The target is Cx9C motif-containing protein 4, mitochondrial, from Schizosaccharomyces.

Target sequence: MVDCQKEACNLQSCIQRNQYNQGNCEKFVNDLLLCCKRWYDKNSLTGNEAPHTCPELKPLLRQLSSRNLT

Starting minibinder sequence: SIKAKGHTINISVNKPEKVESIRLVRDSERFHVLEITLKDGEIIIITIEVLKDGAARLKVKSPDPVRIAPLSGPNALLVWVGDYLFSIEVVPN

Predicted structure:
Amino acid sequence: MVDCQKEACNLQSCIQRNQYNQGNCEKFVNDLLLCCKRWYDKNSLTGNEAPHTCPELKPLLRQLSSRNLT
Amino acid sequence: SIKAKGHTINISVNKPEKVESIRLVRDSERFHVLEITLKDGEIIIITIEVLKDGAARLKVKSPDPVRIAPLSGPNALLVWVGDYLFSIEVVPN
Repeated sequence: MVDCQKEACNLQSCIQRNQYNQGNCEKFVNDLLLCCKRWYDKNSLTGNEAPHTCPELKPLLRQLSSRNLT
Repeated sequence: SIKAKGHTINISVNKPEKVESIRLVRDSERFHVLEITLKDGEIIIITIEVLKDGAARLKVKSPDPVRIAPLSGPNALLVWVGDYLFSIEVVPN
């Protein structure tokens, strides 16, 4: 089951090695967002709650759109 | 980073230009409360409880939806507040 924990941990690792500057870690933010999108695509009809590493669907879609990742 | 009683709090956000201030408004040995003021006037309150084993537990008060994700280290968390992604780590001094 995809839970996006690996992507979240990779992002945190990048933040830690970049002096807590998320701006240097945009690739990892995008990876996490795309992982969360895959989860919603596969699981929207299962009744399962989204991983806590993922935002709610509406904010997720706003961010994907603003980043041209749709 | 924010220096608190007994701990240093490392925090980052995906939209730092939207943040007016981050203030430590309550500080005790096991509880630290951050007040995050956004430039549009939104207030986010993050209460950090440091447990006896060194793990951090968060409570977040916000007008926007909140998701709190513990990471592989017990003292590091990601927090979604609406479109904002906060990364928080609590390290002993």

All structures and binding outcomes here are computed with a model rather than measured.

Q: How do p.Leu78Val and p.Leu85Phe together affect the starting binder?

A: The modelled interface deteriorates sharply, so the starting design remains the current lead. Binder Leu78 rests against target Ala8, whereas the shorter valine only grazes target Gln12. Phe85 keeps the backbone hydrogen bond to target Gln22 and adds packing against that residue and target Leu11. Lost packing at 78 may outweigh this gain, but the edits are not separated.

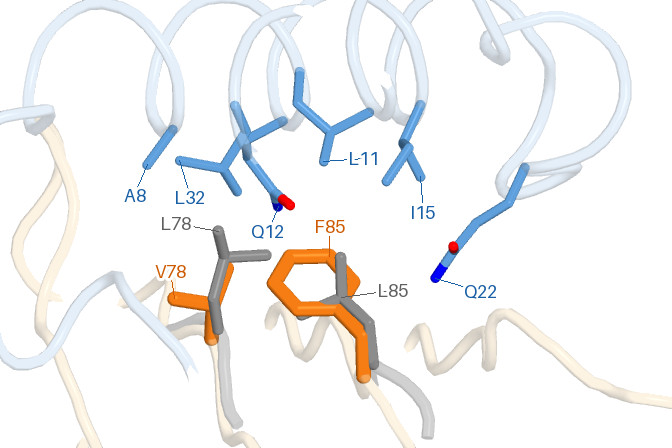
Edits p.Leu78Val and p.Leu85Phe near target Ala8, Leu11, Gln12 and Gln22, with old side chains gray, new ones orange and target residues blue. These views use one predicted model apiece and draw its polar contacts as dashes; a bond that most other predictions lack is treated as absent in the text.

Q: What does p.Ile11Leu do in the binder's second strand?

A: This variant is a better predicted binder and becomes the current lead. Both side chains merely brush target Tyr20, so the contacts do not explain the gain. Moving the branch point away from the backbone may help the strand settle.

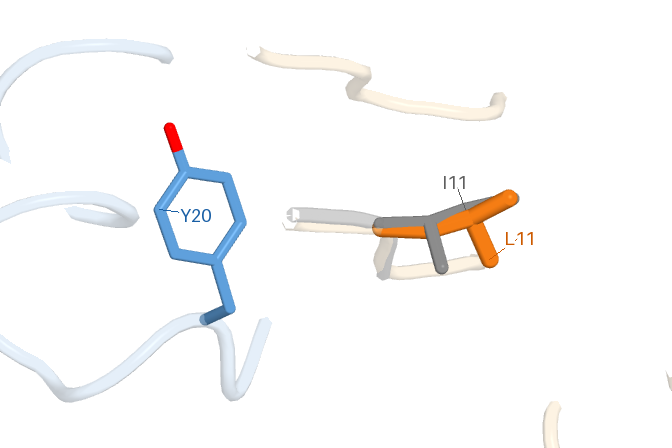
Edit p.Ile11Leu beside target Tyr20.

Q: How does the current lead respond to p.Asp83Asn with p.Phe86Tyr?

A: The variant comes out behind in the prediction. Binder loop residue Asp83 forms a salt bridge with target Arg62. Neutral asparagine gives this up, staying against target Pro59 and gaining a backbone hydrogen bond to target Gln63. Either ring at 86 only skims target Gln22, making the lost charge the likelier cause.

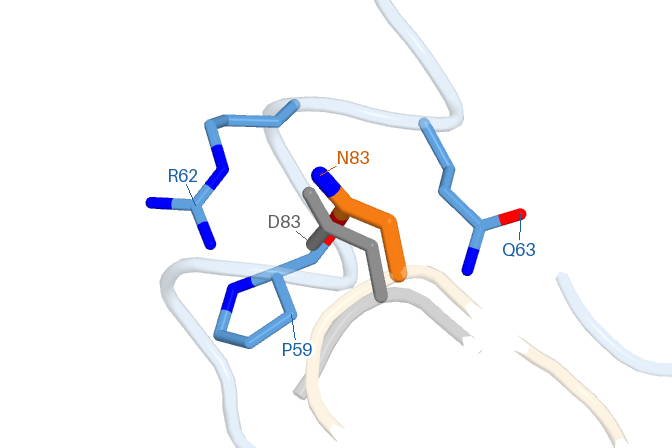
Edit p.Asp83Asn with target Pro59, Arg62 and Gln63.

Q: What follows from p.Ala69Tyr and p.Leu78Tyr, on neighboring binder strands?

A: The result is a much poorer predicted binder. Tyr69 stays against target His52 and Thr53 and hydrogen-bonds to target Gln5. Tyr78 leaves target Ala8 for Leu11, Gln12 and Ile15. Meanwhile, binder Pro70 loses its backbone hydrogen bond to target Gln5, and binder Glu89 its bond to target Gln16. Together, the large rings may shift the sheet out of position.

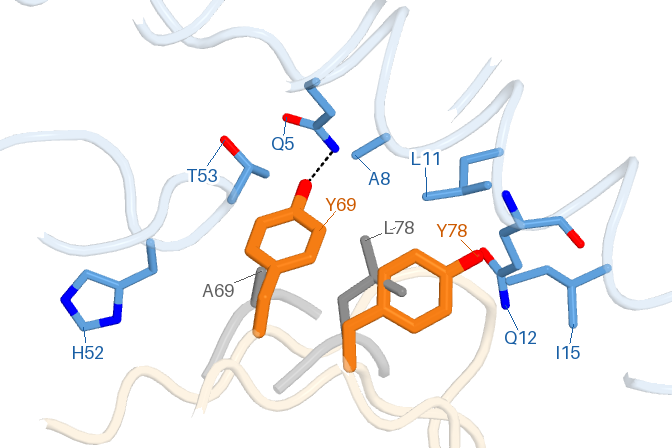
Edits p.Ala69Tyr and p.Leu78Tyr among target Gln5, Ala8, Leu11, Gln12, Ile15, His52 and Thr53.

Q: Where do p.Leu85Ile and p.Glu89Gln, both in the last strand, leave the design?

A: It falls behind in the prediction. Ile85 preserves the backbone bond to target Gln22. Gln89 still lies against target Tyr20 but lacks glutamate's hydrogen bonds to it and to target Gln16. A carboxylate may be the better acceptor here, although the isoleucine could share responsibility.

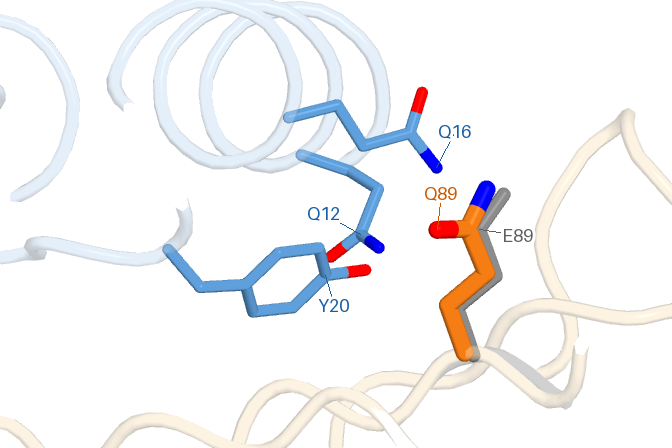
Edit p.Glu89Gln facing target Gln12, Gln16 and Tyr20.

Q: What is the effect of combining p.Asn10Trp and p.Ala69Thr?

A: The modelled interface deteriorates. Trp10 leans on target Tyr20, as asparagine does. Thr69 gains hydrogen bonds to the backbone of target His52 and Thr53 but loses alanine's packing against His52. The new bonds may not repay the cost of burying a larger, polar group, though the tryptophan's role is unresolved.

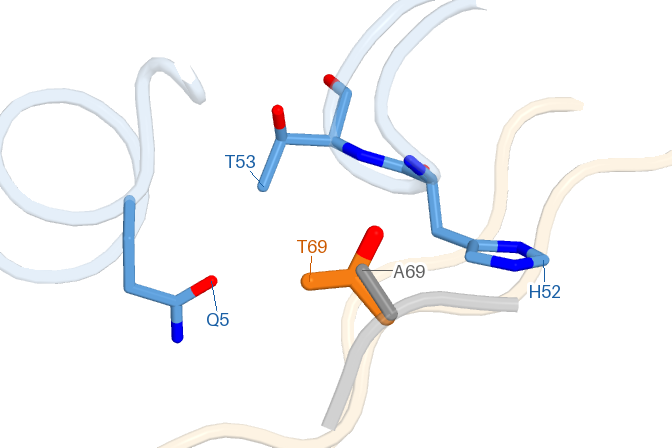
Edit p.Ala69Thr with target Gln5, His52 and Thr53.

Q: Does p.Asp53Asn, in a binder loop, alter the prediction?

A: It is essentially unchanged, and the current lead stays. Neither side chain makes lasting contact with the target, so this charge appears dispensable.

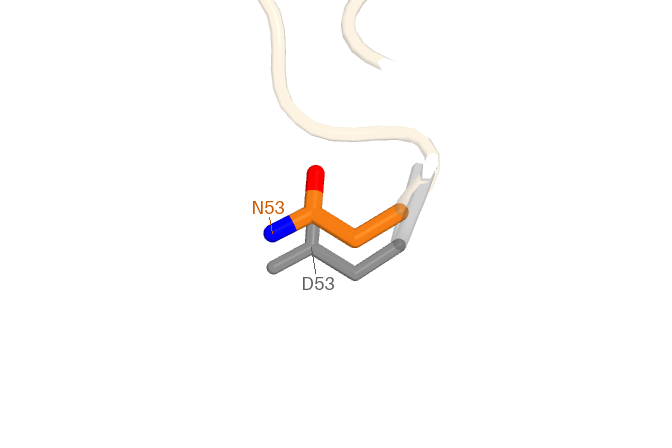
Edit p.Asp53Asn, with no target residue close enough to draw.

Q: How do p.Ile68Ala and p.Leu71Met fare together?

A: They give a poorer predicted binder. Met71 covers the same target residues as leucine: Ala8, Cys9 and Gln12. Ala68, however, loses the backbone hydrogen bond to target His52. Isoleucine favors an extended strand and may hold that backbone in place, though methionine's flexibility could also carry a cost.

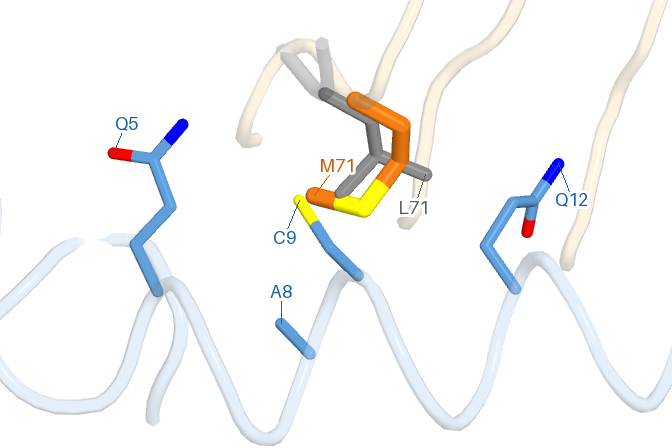
Edit p.Leu71Met against target Gln5, Ala8, Cys9 and Gln12.

Q: What happens with p.Arg67Met and p.Asp83Gln?

A: This pair comes out behind in the prediction. Binder Arg67 forms a salt bridge with target Glu56 and hydrogen-bonds to the backbone of target Pro51 and Cys54. Methionine offers only packing, against target Ala50 and His52. Gln83 exchanges the bridge to target Arg62 for contact with target Gln63. Either lost charge pairing could explain the decline.

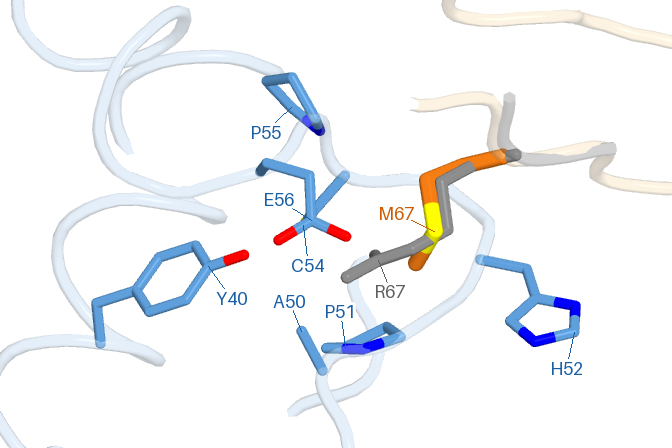
Edit p.Arg67Met beside target Ala50, Pro51, His52, Cys54 and Glu56.

Q: How does the binder take p.Leu78Ala with p.Ile88Val?

A: Its modelled interface deteriorates greatly. Ala78 no longer reaches target Ala8, and Val88 loses a faint touch on target Gln12. Binder Trp80 and Ser87 also part from target Gln63 and Ile15, respectively. As with valine earlier, shortening residue 78 may leave a gap, although neither edit is tested alone.

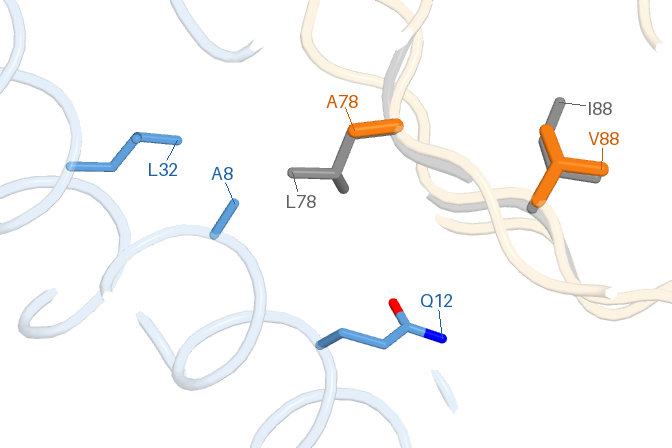
Edits p.Leu78Ala and p.Ile88Val near target Ala8, Gln12 and Leu32.

Q: What about p.Leu78His together with p.Gly82Pro?

A: The prediction is about level, so neither edit is kept. His78 retains target Ala8, adds target Leu11 and hydrogen-bonds to target Gln12, while Pro82 only brushes the target. Losses elsewhere, including binder Pro70's bond to target Gln5, may offset the gains. Among the replacements at 78, only histidine keeps the Ala8 contact, suggesting that this matters more than being leucine.

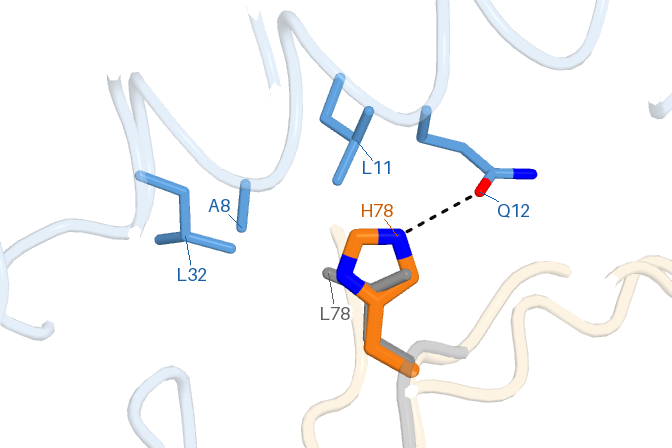
Edit p.Leu78His with target Ala8, Leu11, Gln12 and Leu32.

Q: What comes of p.Leu11Phe and p.Arg67Val?

A: The variant is a poorer predicted binder. Phe11, like leucine, scarcely meets target Tyr20. Val67 touches target His52 but cannot supply arginine's salt bridge or hydrogen bonds, and binder Ile68 loses its backbone bond to His52. A looser hold on this target loop is the likelier explanation.

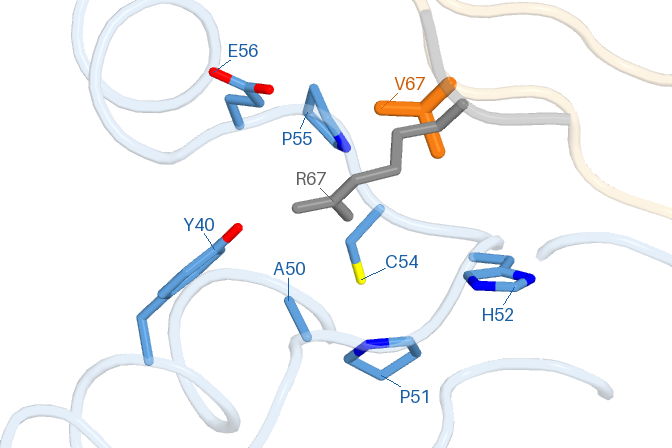
Edit p.Arg67Val beside target Pro51, His52, Cys54 and Glu56.

Q: What does p.Asn10Lys do by itself?

A: The modelled interface holds steady, and the edit is not retained. Lysine lies against target Tyr20 just as asparagine does, so this contact seems to accept either polar side chain.

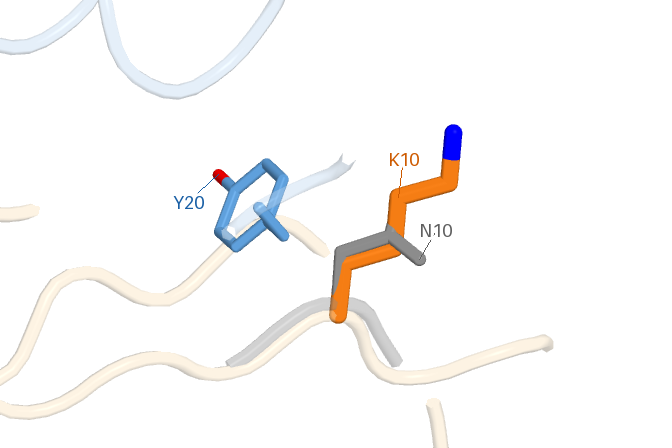
Edit p.Asn10Lys next to target Tyr20.

Q: And p.Ile68His on its own?

A: It comes out behind in the prediction. As with alanine, the backbone hydrogen bond to target His52 disappears. Binder Arg67 gains a salt bridge with target Glu49, apparently without compensating. This isolated edit supports the inference that isoleucine positions the strand.

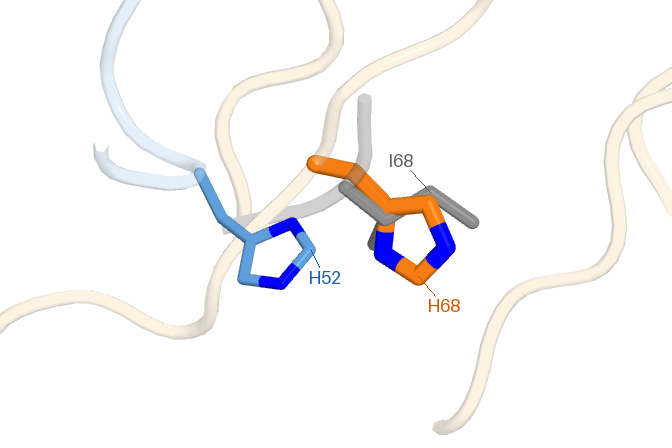
Edit p.Ile68His next to target His52.

Q: How does p.Phe31His, in the binder's fourth strand, compare?

A: It ties with the current lead in the prediction and is set aside. Neither ring engages the target consistently, which probably explains the indifference.

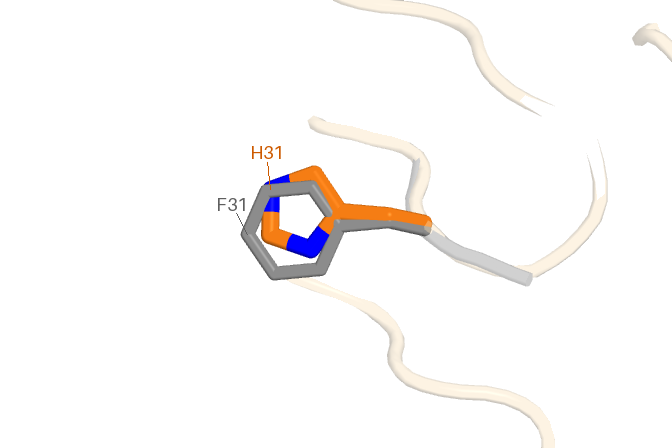
Edit p.Phe31His, with no target residue within drawing range.

Q: What results from p.Trp80Tyr?

A: Predicted binding is about the same, and tryptophan stays. Tyrosine keeps the hydrogen bond to target Thr53's backbone and the packing against target Cys54 and Pro55, but no longer reaches target Leu33 or Gln63. An aromatic ring with a donor may suffice. Binder Arg67 also loses its bridge to target Glu56, so that bridge is not always essential.

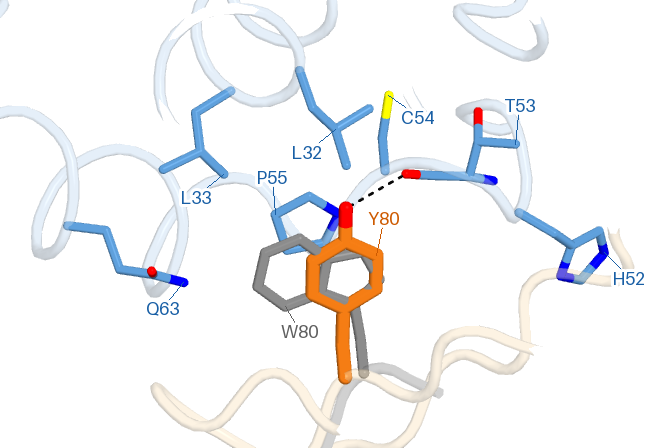
Edit p.Trp80Tyr among target Leu33, Thr53, Cys54, Pro55 and Gln63.

Q: How do p.Gly73Leu and p.Ser87Val change things?

A: The modelled interface improves greatly, and this variant becomes the current lead. Val87 trades serine's hydrogen bond to target Gln12 for packing against Gln12, while staying against target Ile15. Loop residue Leu73 lightly touches target Gln12 and Gln16, where glycine has no lasting contact. Nonpolar cover plausibly suits this helix face, and valine suits a strand, but the credit cannot be divided.

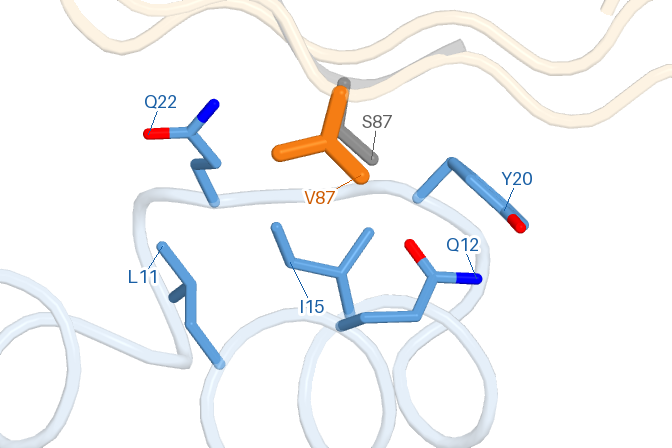
Edit p.Ser87Val with target Leu11, Gln12, Ile15, Tyr20 and Gln22.

Q: What do p.Lys18Glu and p.Ser28Gly do to this new lead?

A: They leave the prediction roughly where it is and are not carried forward. Both binder positions, in a loop and a strand respectively, lack stable target contacts before and after.

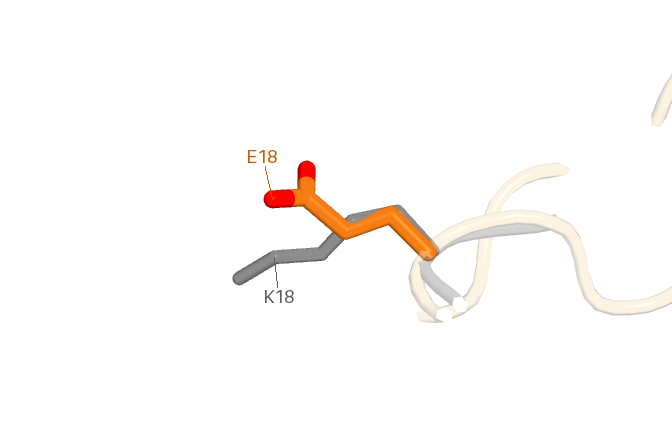
Edit p.Lys18Glu, with no target residue near enough to show.

Q: What if p.Lys18Glu is paired with p.Asn10Lys?

A: Predicted binding hardly moves, and the current lead stands. Lys10 preserves the contact with target Tyr20, and Glu18 stays clear of the target, consistent with their earlier neutral results.

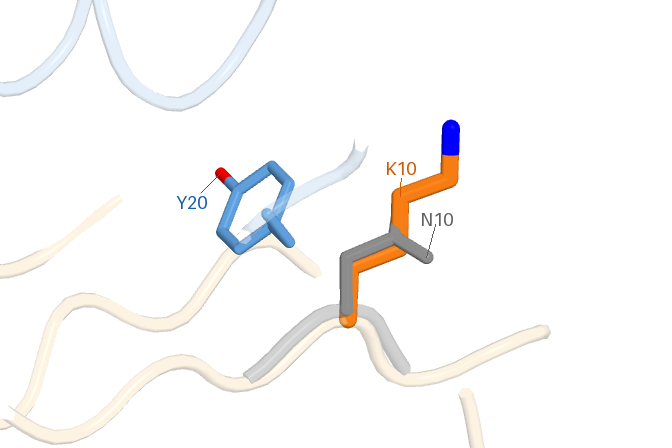
Edit p.Asn10Lys alongside target Tyr20.

The best design overall carries p.Ile11Leu, p.Gly73Leu and p.Ser87Val. It is a far better predicted binder than the start, and its interface is modelled with confidence.

Final sequence: SIKAKGHTINLSVNKPEKVESIRLVRDSERFHVLEITLKDGEIIIITIEVLKDGAARLKVKSPDPVRIAPLSLPNALLVWVGDYLFVIEVVPN

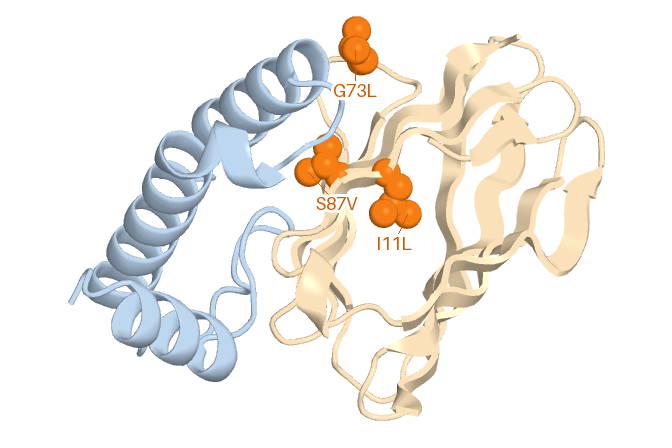
The whole final complex, with the target pale blue, the binder pale orange and side chains that differ from the start as orange spheres.

Against the target helix bearing Ala8, Gln12 and Ile15, the predictions favor mid-sized nonpolar binder residues: Leu71, Leu78 and Val87, the last introduced together with Leu73. Along target residues 52 to 56, they favor strand-forming Ile68, small Ala69, an aromatic hydrogen-bond donor at 80 and Arg67 for polar contacts. Elsewhere, they favor acidic side chains at binder 83, facing target Arg62, and at 89, facing target Gln16 and Tyr20. Binder Leu11 is also preferred, though it hardly meets the target.

The predictions argue against replacing Ile68 with histidine or alanine, shortening residue 78, placing tyrosines at both 69 and 78, or neutralizing 67, 83 or 89. Most of these cautions rest on paired edits, so they are less certain for any single position.